Client: The target is a bacterial HicB family antitoxin from a type II toxin-antitoxin system: MKKVQVIIEKNDDGLWGRIPEYPSVFTYGKTMSEVESNAIIALQLYFEELPLEWNDIEIELLMDLEQFFKINDYINVTKLARRVGINTSLLRQYARGIKYPGVRQVAKIEAGLRDIGEELVKTQLLGRPVRI

The starting binder is an antibody Fv: VH: EVQLLESGGGLVQPGGSLRLSCAASGFTINNYIFSWVRQAPGKGLEWVSAINTPVGIIYYADSVKGRFTISRDNSKNTLYLQMNSLRAEDTAVYYCARSLGWSIYTLDLWGRGTLVTVSS VL: QSVLTQPPSVSAAPGQKVTISCSGSSSNTGRLVVSWYQQLPGTAPKLLIYDNNKRRSGIPDRFSGSKSGTSATLGITGLQTGDEADYYCGTLIYSTRTAVFGGGTKLTVL

In silico complex, binder last:
Amino acid sequence: MKKVQVIIEKNDDGLWGRIPEYPSVFTYGKTMSEVESNAIIALQLYFEELPLEWNDIEIELLMDLEQFFKINDYINVTKLARRVGINTSLLRQYARGIKYPGVRQVAKIEAGLRDIGEELVKTQLLGRPVRI
Amino acid sequence: EVQLLESGGGLVQPGGSLRLSCAASGFTINNYIFSWVRQAPGKGLEWVSAINTPVGIIYYADSVKGRFTISRDNSKNTLYLQMNSLRAEDTAVYYCARSLGWSIYTLDLWGRGTLVTVSS
Amino acid sequence: QSVLTQPPSVSAAPGQKVTISCSGSSSNTGRLVVSWYQQLPGTAPKLLIYDNNKRRSGIPDRFSGSKSGTSATLGITGLQTGDEADYYCGTLIYSTRTAVFGGGTKLTVL
Repeated sequence: MKKVQVIIEKNDDGLWGRIPEYPSVFTYGKTMSEVESNAIIALQLYFEELPLEWNDIEIELLMDLEQFFKINDYINVTKLARRVGINTSLLRQYARGIKYPGVRQVAKIEAGLRDIGEELVKTQLLGRPVRI
Repeated sequence: EVQLLESGGGLVQPGGSLRLSCAASGFTINNYIFSWVRQAPGKGLEWVSAINTPVGIIYYADSVKGRFTISRDNSKNTLYLQMNSLRAEDTAVYYCARSLGWSIYTLDLWGRGTLVTVSS
Repeated sequence: QSVLTQPPSVSAAPGQKVTISCSGSSSNTGRLVVSWYQQLPGTAPKLLIYDNNKRRSGIPDRFSGSKSGTSATLGITGLQTGDEADYYCGTLIYSTRTAVFGGGTKLTVL
């Protein structure tokens, strides 16, 4: 299985992805899923024939924290910082690109995001309150 | 064999319009990025416009923005460049080119070009 | 005001080696990734090199590309009279997602 890293940034037209391993290859999409599928198409056009070991290509989407919050602009930075246990002023500085987190702080933020995502996946909604 | 063939060039007065065509053969345009690149007589190459046909994203050089429109017709396997409000400085050979991958600056297949002359 | 700067001309005798430079004008020249094109007289450009140093299929190995410091370089060894042409580099302007070419270099084989 081949892993290909795609670095994502948001602009006025949608999501752009560059591929460090193949610098002349770019991808684009309105959604993360579209960027992923289009990356495979762009790589296929770059190579006439994909290598045999590429039968199972995994696209790994990466973004810095400034881009993450630009893409997920519905997330309150201060409340996220409290939830994951990061200083609120510091996470706001990361979100603005003023400071950059180290590996341990990135891992902490990622773990917190993963926990939130698992909770959201389990959520079932009612259309109205239940009264006894 | 894969080819691109431009057509529609000619003599036009300043302020006039022309539509260039780029017919692709030997492959379909559906998944490729295409560019128009022009070259004024005795001058270098100038990138003009590009279209990412699958997603419909379009780019223009500042020198043509608002005057030129790139488009495609997948059923005719053809790209177009509509040129309006033409100026003398738009006089050039116009090339159609296909990108390698989705890179607008890596052009692996070129047509032969079509001459546009803007003169009174 | 070209983003990419090339020498206007270079020359060398048959059998010799020549290099053609392509320099970015921005502070981000360390990220310069170029394609190189050959334009023979009266013909359309032809892709030679992409991703700085990758040769397009069918291009002889006497054509090579490299990047050093703030510039990219096209190298041509074993010069032939048929190599007499204009050579262009091209790159992406990241801020606008648009493309740009260098001014071109005329190679004369004397």

Where do they meet?

Consultant: The site takes in the target's helix residues Asn38, Ile41, Ala42, Leu45 and Tyr46, its strand from Val25 to Tyr28, and the loop bearing Pro23 and Ser24. Target Glu9, Trp16 and Arg18 extend it. Every structure and binding outcome here is computed, and none is measured in an assay. HC and LC mark the binder's heavy and light chains, each numbered sequentially. Each mutant is built on, and compared with, the best design so far, called the template.

Client: What does HC W102S, in CDR-H3, do?

Consultant: It is predicted to weaken binding greatly. HC Trp102 lies against target Thr27, Asn38 and Ala42, bridging strand and helix. With serine, the model finds no reliable binding arrangement, probably because so small a side chain cannot span that space. The starting design remains the template.

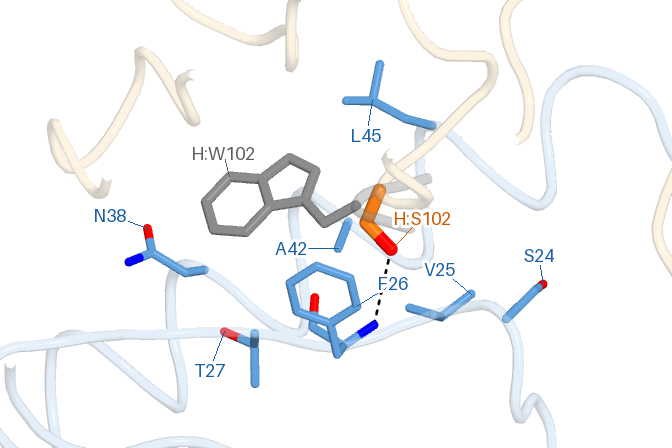
HC W102S is shown with the old side chain in gray, the new in orange, and target residues including Thr27, Asn38 and Ala42 in blue. These views use one predicted model apiece and draw its polar contacts as dashes; a bond that most other predictions lack is treated as absent in the text.

Client: And HC I57L/LC D51P?

Consultant: That mutant is far less likely to bind, by the model, and is dropped. HC Ile57 in CDR-H2 rests on target Tyr28, while LC Asp51 in CDR-L2 hydrogen-bonds to target Tyr46 and to both the side chain and backbone of target Ser24. The mutant's own contacts are uncertain. Proline cannot supply those bonds, but either edit could contribute.

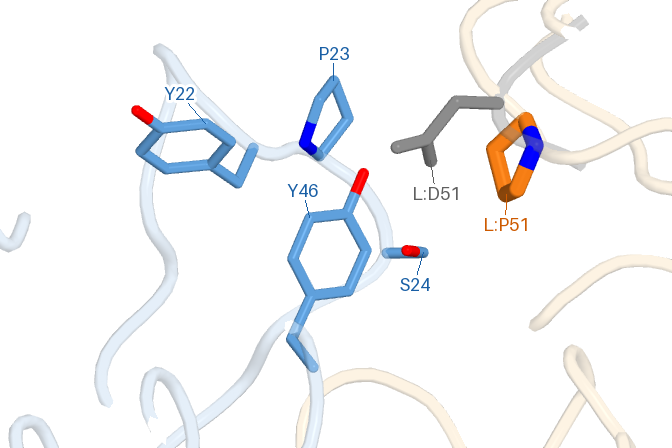
LC D51P is overlaid on the template's pose, beside target Pro23, Ser24 and Tyr46.

Client: What about LC D51G alone?

Consultant: It is predicted to destabilize the complex severely, so aspartate stays. Glycine removes the carboxylate that engages target Ser24 and Tyr46, and no dependable pose emerges. As a single edit, this suggests that the polar anchor matters, although extra loop flexibility may also hurt.

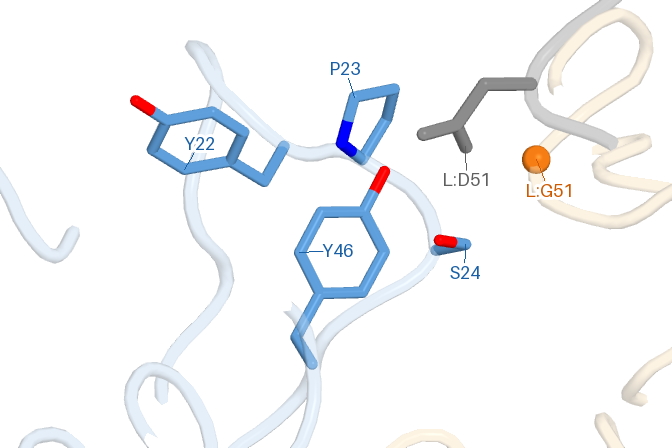
LC D51G appears with target Tyr22, Pro23, Ser24 and Tyr46.

Client: How does HC W102Y fare?

Consultant: This mutant is predicted to bind much more weakly, and the template stands. Tryptophan's fit against target Thr27, Asn38 and Ala42 gives way to an unresolved interface. Since neither serine nor tyrosine substitutes, the position seems to need the size and shape of the indole, beyond just an aromatic ring.

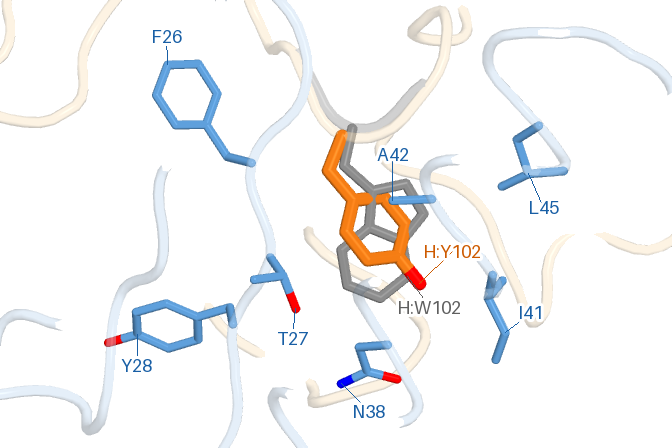
HC W102Y is drawn among target residues including Phe26, Thr27, Asn38 and Ala42.

Client: What happens with HC V55N, in CDR-H2?

Consultant: Binding is predicted to weaken, so valine is retained. HC Val55 only grazes target Tyr28 and Asn38, yet the asparagine mutant cannot be placed with confidence. Such light contacts explain little, though a nonpolar side chain may suit the neighboring ring better than an amide does.

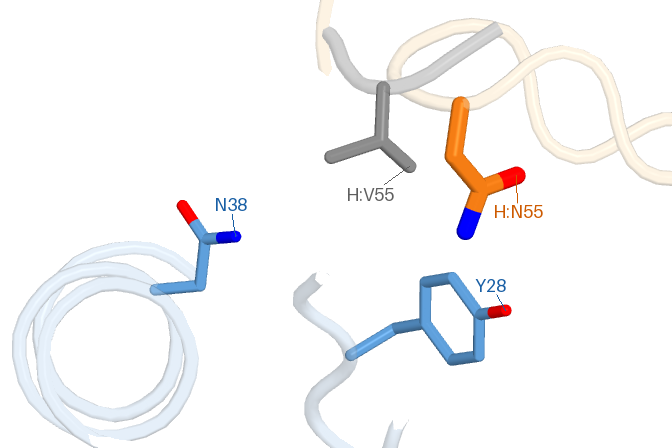
HC V55N is shown near target Tyr28 and Asn38.

Client: And next door, HC P54F?

Consultant: It is predicted to strengthen binding, and this mutant becomes the template. HC Pro54 has no consistent contact with the target, whereas phenylalanine reaches target Ile41 on the helix. HC Asn31 loses its own packing against that isoleucine, and LC Lys54 loses a hydrogen bond to target Tyr46. Covering a hydrophobic side chain with a large ring plausibly outweighs both losses.

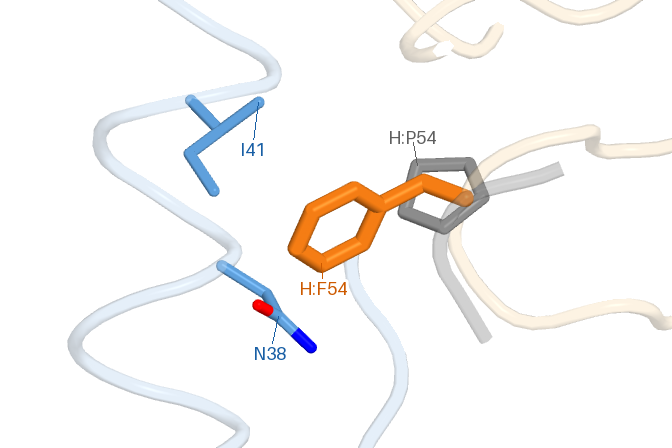
HC P54F appears beside target Asn38 and Ile41.

Client: What of HC G101I/T106Q, both in CDR-H3?

Consultant: The pair is predicted to destabilize the complex greatly and is not kept. In the template, HC Gly101 skims target Ala42, Leu45 and Tyr46, and HC Thr106 brushes target Ser24. The mutant has no trustworthy pose. Larger side chains may crowd the interface, or the loop may need glycine's backbone freedom, but the two edits cannot be separated here.

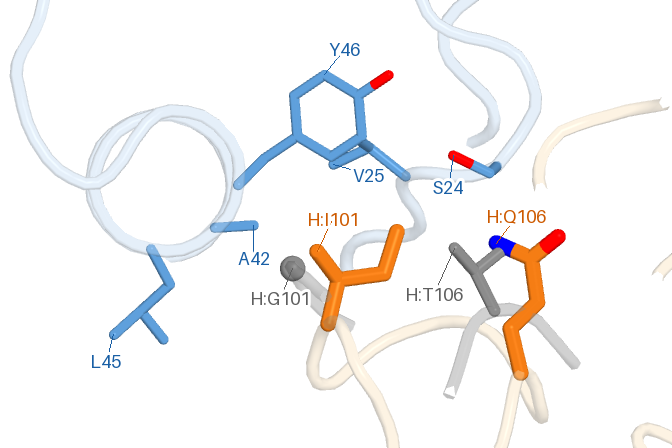
HC G101I/T106Q is drawn with target Ser24, Ala42, Leu45 and Tyr46.

Client: How about HC N31L/I33Q, in CDR-H1?

Consultant: This mutant is predicted to bind more tightly, so both edits join HC P54F in the template. HC Leu31 is only marginally in contact with target Leu45, like the asparagine before it. HC Gln33 just reaches target Tyr28, where isoleucine has no steady partner.

The clearer changes are in CDR-H3. HC Gly101 and HC Ser103 gain backbone-to-backbone hydrogen bonds with target Phe26 and Ser24 respectively, and HC Trp102 adds packing against target Leu45, while HC Tyr105 loses contact with target Ser24. The pair may act indirectly by helping that loop settle along the strand, and neither edit can take sole credit.

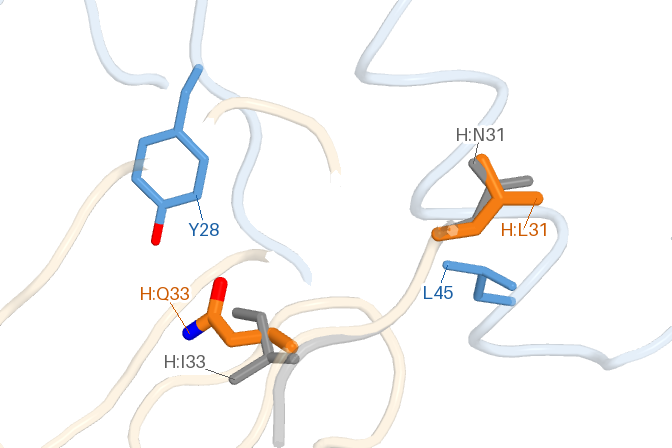
HC N31L/I33Q is shown with target Tyr28 and Leu45.

Client: What does LC Y94R do in CDR-L3?

Consultant: Predicted binding is about the same, and the template keeps tyrosine. LC Tyr94 hydrogen-bonds to target Glu9 and lies against target Glu9, Trp16 and Arg18. Arginine retains the Trp16 and Arg18 packing, gives up Glu9 and puts a positive charge near target Arg18. The contacts do not explain why that costs so little.

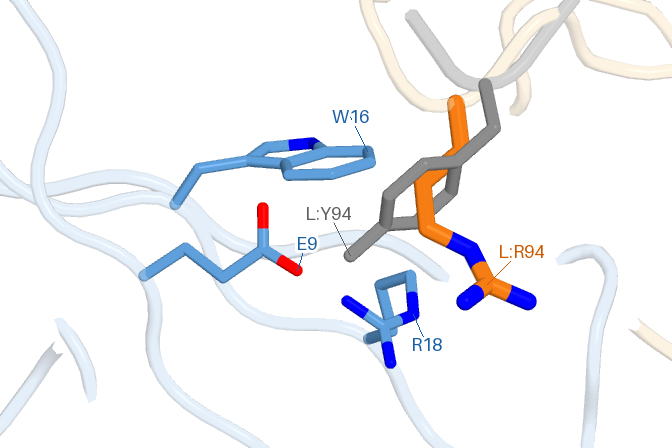
LC Y94R appears with target Glu9, Trp16 and Arg18.

Client: And the framework edit LC Y50L?

Consultant: It leaves the predicted stability of the complex essentially unchanged and is not adopted. Leucine sits against target Tyr46 just as tyrosine does, and HC Leu31 gains packing with target Leu45. An aliphatic surface seems to serve about as well as an aromatic one here.

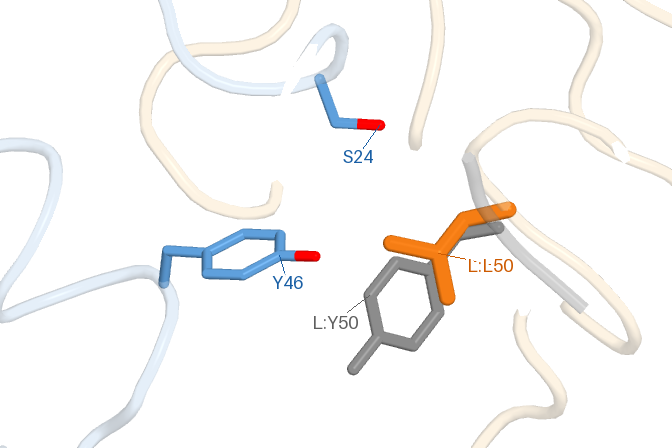
LC Y50L is drawn near target Ser24 and Tyr46.

Client: What comes of HC Y32S/S103E?

Consultant: By the model, it is much less likely to bind, so the template is unchanged. HC Tyr32 covers target Leu45, and HC Ser103 fits against target Ser24 while bonding to its backbone. No convincing pose remains for the mutant. Losing hydrophobic cover could be responsible, as could forcing a longer, charged side chain into a close fit.

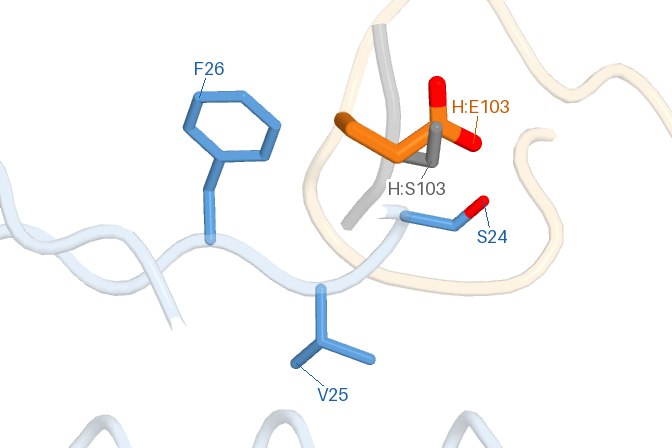
HC S103E is shown beside target Ser24, Val25 and Phe26.

Client: And HC T106L/LC D51L?

Consultant: Together they are predicted to weaken binding sharply, and neither is carried forward. HC Thr106 now hydrogen-bonds to target Ser24, while LC Asp51 bonds to target Ser24 and Tyr46 and touches target Pro23. Leucine side chains cannot form those bonds, and the mutant's placement is uncertain. The result agrees with LC D51G, but does not establish a separate need for the threonine.

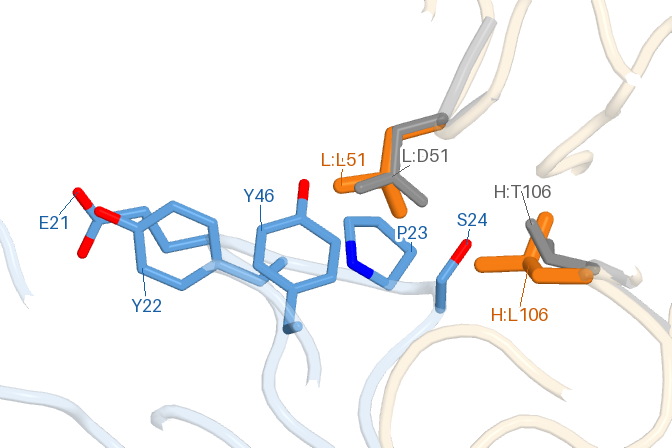
HC T106L/LC D51L is overlaid on the template's pose, near target Pro23, Ser24 and Tyr46.

Client: What about HC I104P, in CDR-H3?

Consultant: It is predicted to stabilize the complex and enters the template. HC Ile104 makes only glancing contact with target Phe26 and Tyr28, whereas proline nestles against Phe26. HC Leu31 also gains packing with target Leu45, though that happens with LC Y50L too, without benefit. Proline rings pair well with aromatic faces, and this one may also hold the loop in a suitable shape.

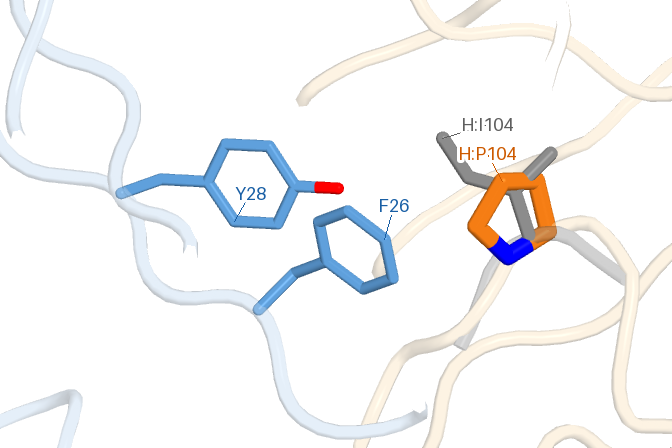
HC I104P appears with target Phe26 and Tyr28.

Client: How does HC V55A/S103T turn out?

Consultant: The mutant is predicted to bind far more weakly and is set aside. HC Val55 now rests against target Tyr28, a contact that alanine loses. HC Thr103 keeps serine's packing with target Ser24 and Phe26 but lacks its backbone hydrogen bond to Ser24, and HC Pro104 and HC Tyr105 both lose their hold on Phe26. New contacts from HC Leu31 to target Ile41 and from LC Tyr94 to target Arg18 apparently do not compensate. Threonine's extra methyl may displace the loop, but the alanine could matter as well.

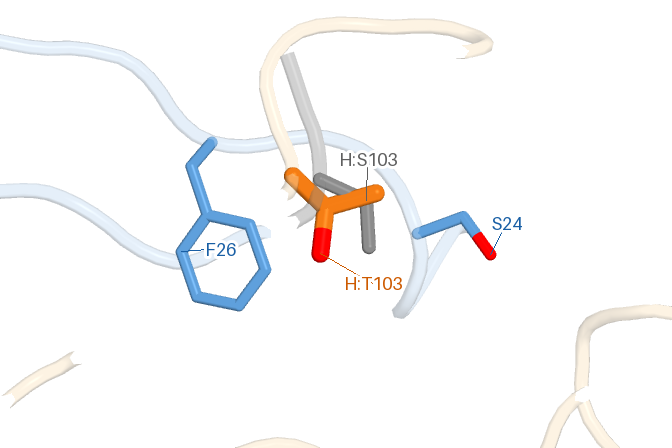
HC S103T is drawn beside target Ser24 and Phe26.

Client: Which design is best overall?

Consultant: The one carrying HC N31L/I33Q/P54F/I104P, with the LC unchanged. It is predicted to bind far more tightly than the starting design, and its interface is modelled with confidence. Its sequence is: VH: EVQLLESGGGLVQPGGSLRLSCAASGFTINLYQFSWVRQAPGKGLEWVSAINTFVGIIYYADSVKGRFTISRDNSKNTLYLQMNSLRAEDTAVYYCARSLGWSPYTLDLWGRGTLVTVSS VL: QSVLTQPPSVSAAPGQKVTISCSGSSSNTGRLVVSWYQQLPGTAPKLLIYDNNKRRSGIPDRFSGSKSGTSATLGITGLQTGDEADYYCGTLIYSTRTAVFGGGTKLTVL

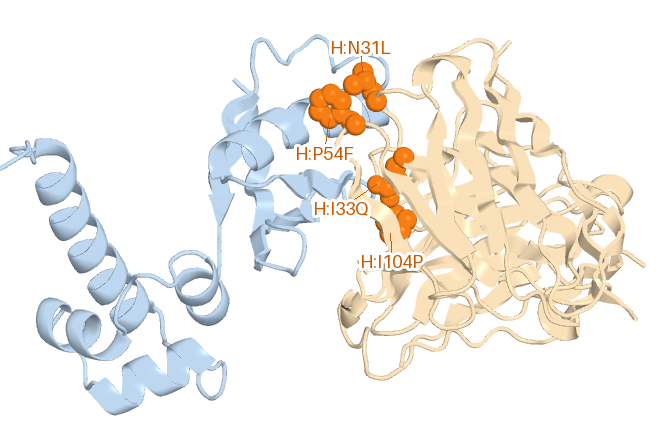
The whole final complex is shown with the target in pale blue, the binder in pale orange and the side chains that differ from the start as orange spheres.

Client: So what does this target want from a binder?

Consultant: The predictions favor a CDR-H3 fitted closely along the target's strand, with tryptophan at HC 102 bridging to the helix, small residues at HC 101 and 103 making backbone hydrogen bonds, and proline at HC 104 against target Phe26. They also favor aspartate at LC 51 for target Ser24 and Tyr46. Around that core, they favor hydrophobic cover, with HC Phe54 on target Ile41, HC Val55 and Ile57 on target Tyr28, and HC Leu31 and Tyr32 on target Leu45. LC 50 tolerates leucine, and LC 94 tolerates arginine.

They argue against shrinking HC Trp102, removing the carboxylate of LC Asp51 or putting asparagine at HC 55. Added bulk at HC 101, 103 or 106 also looks risky, though that evidence comes only from paired edits.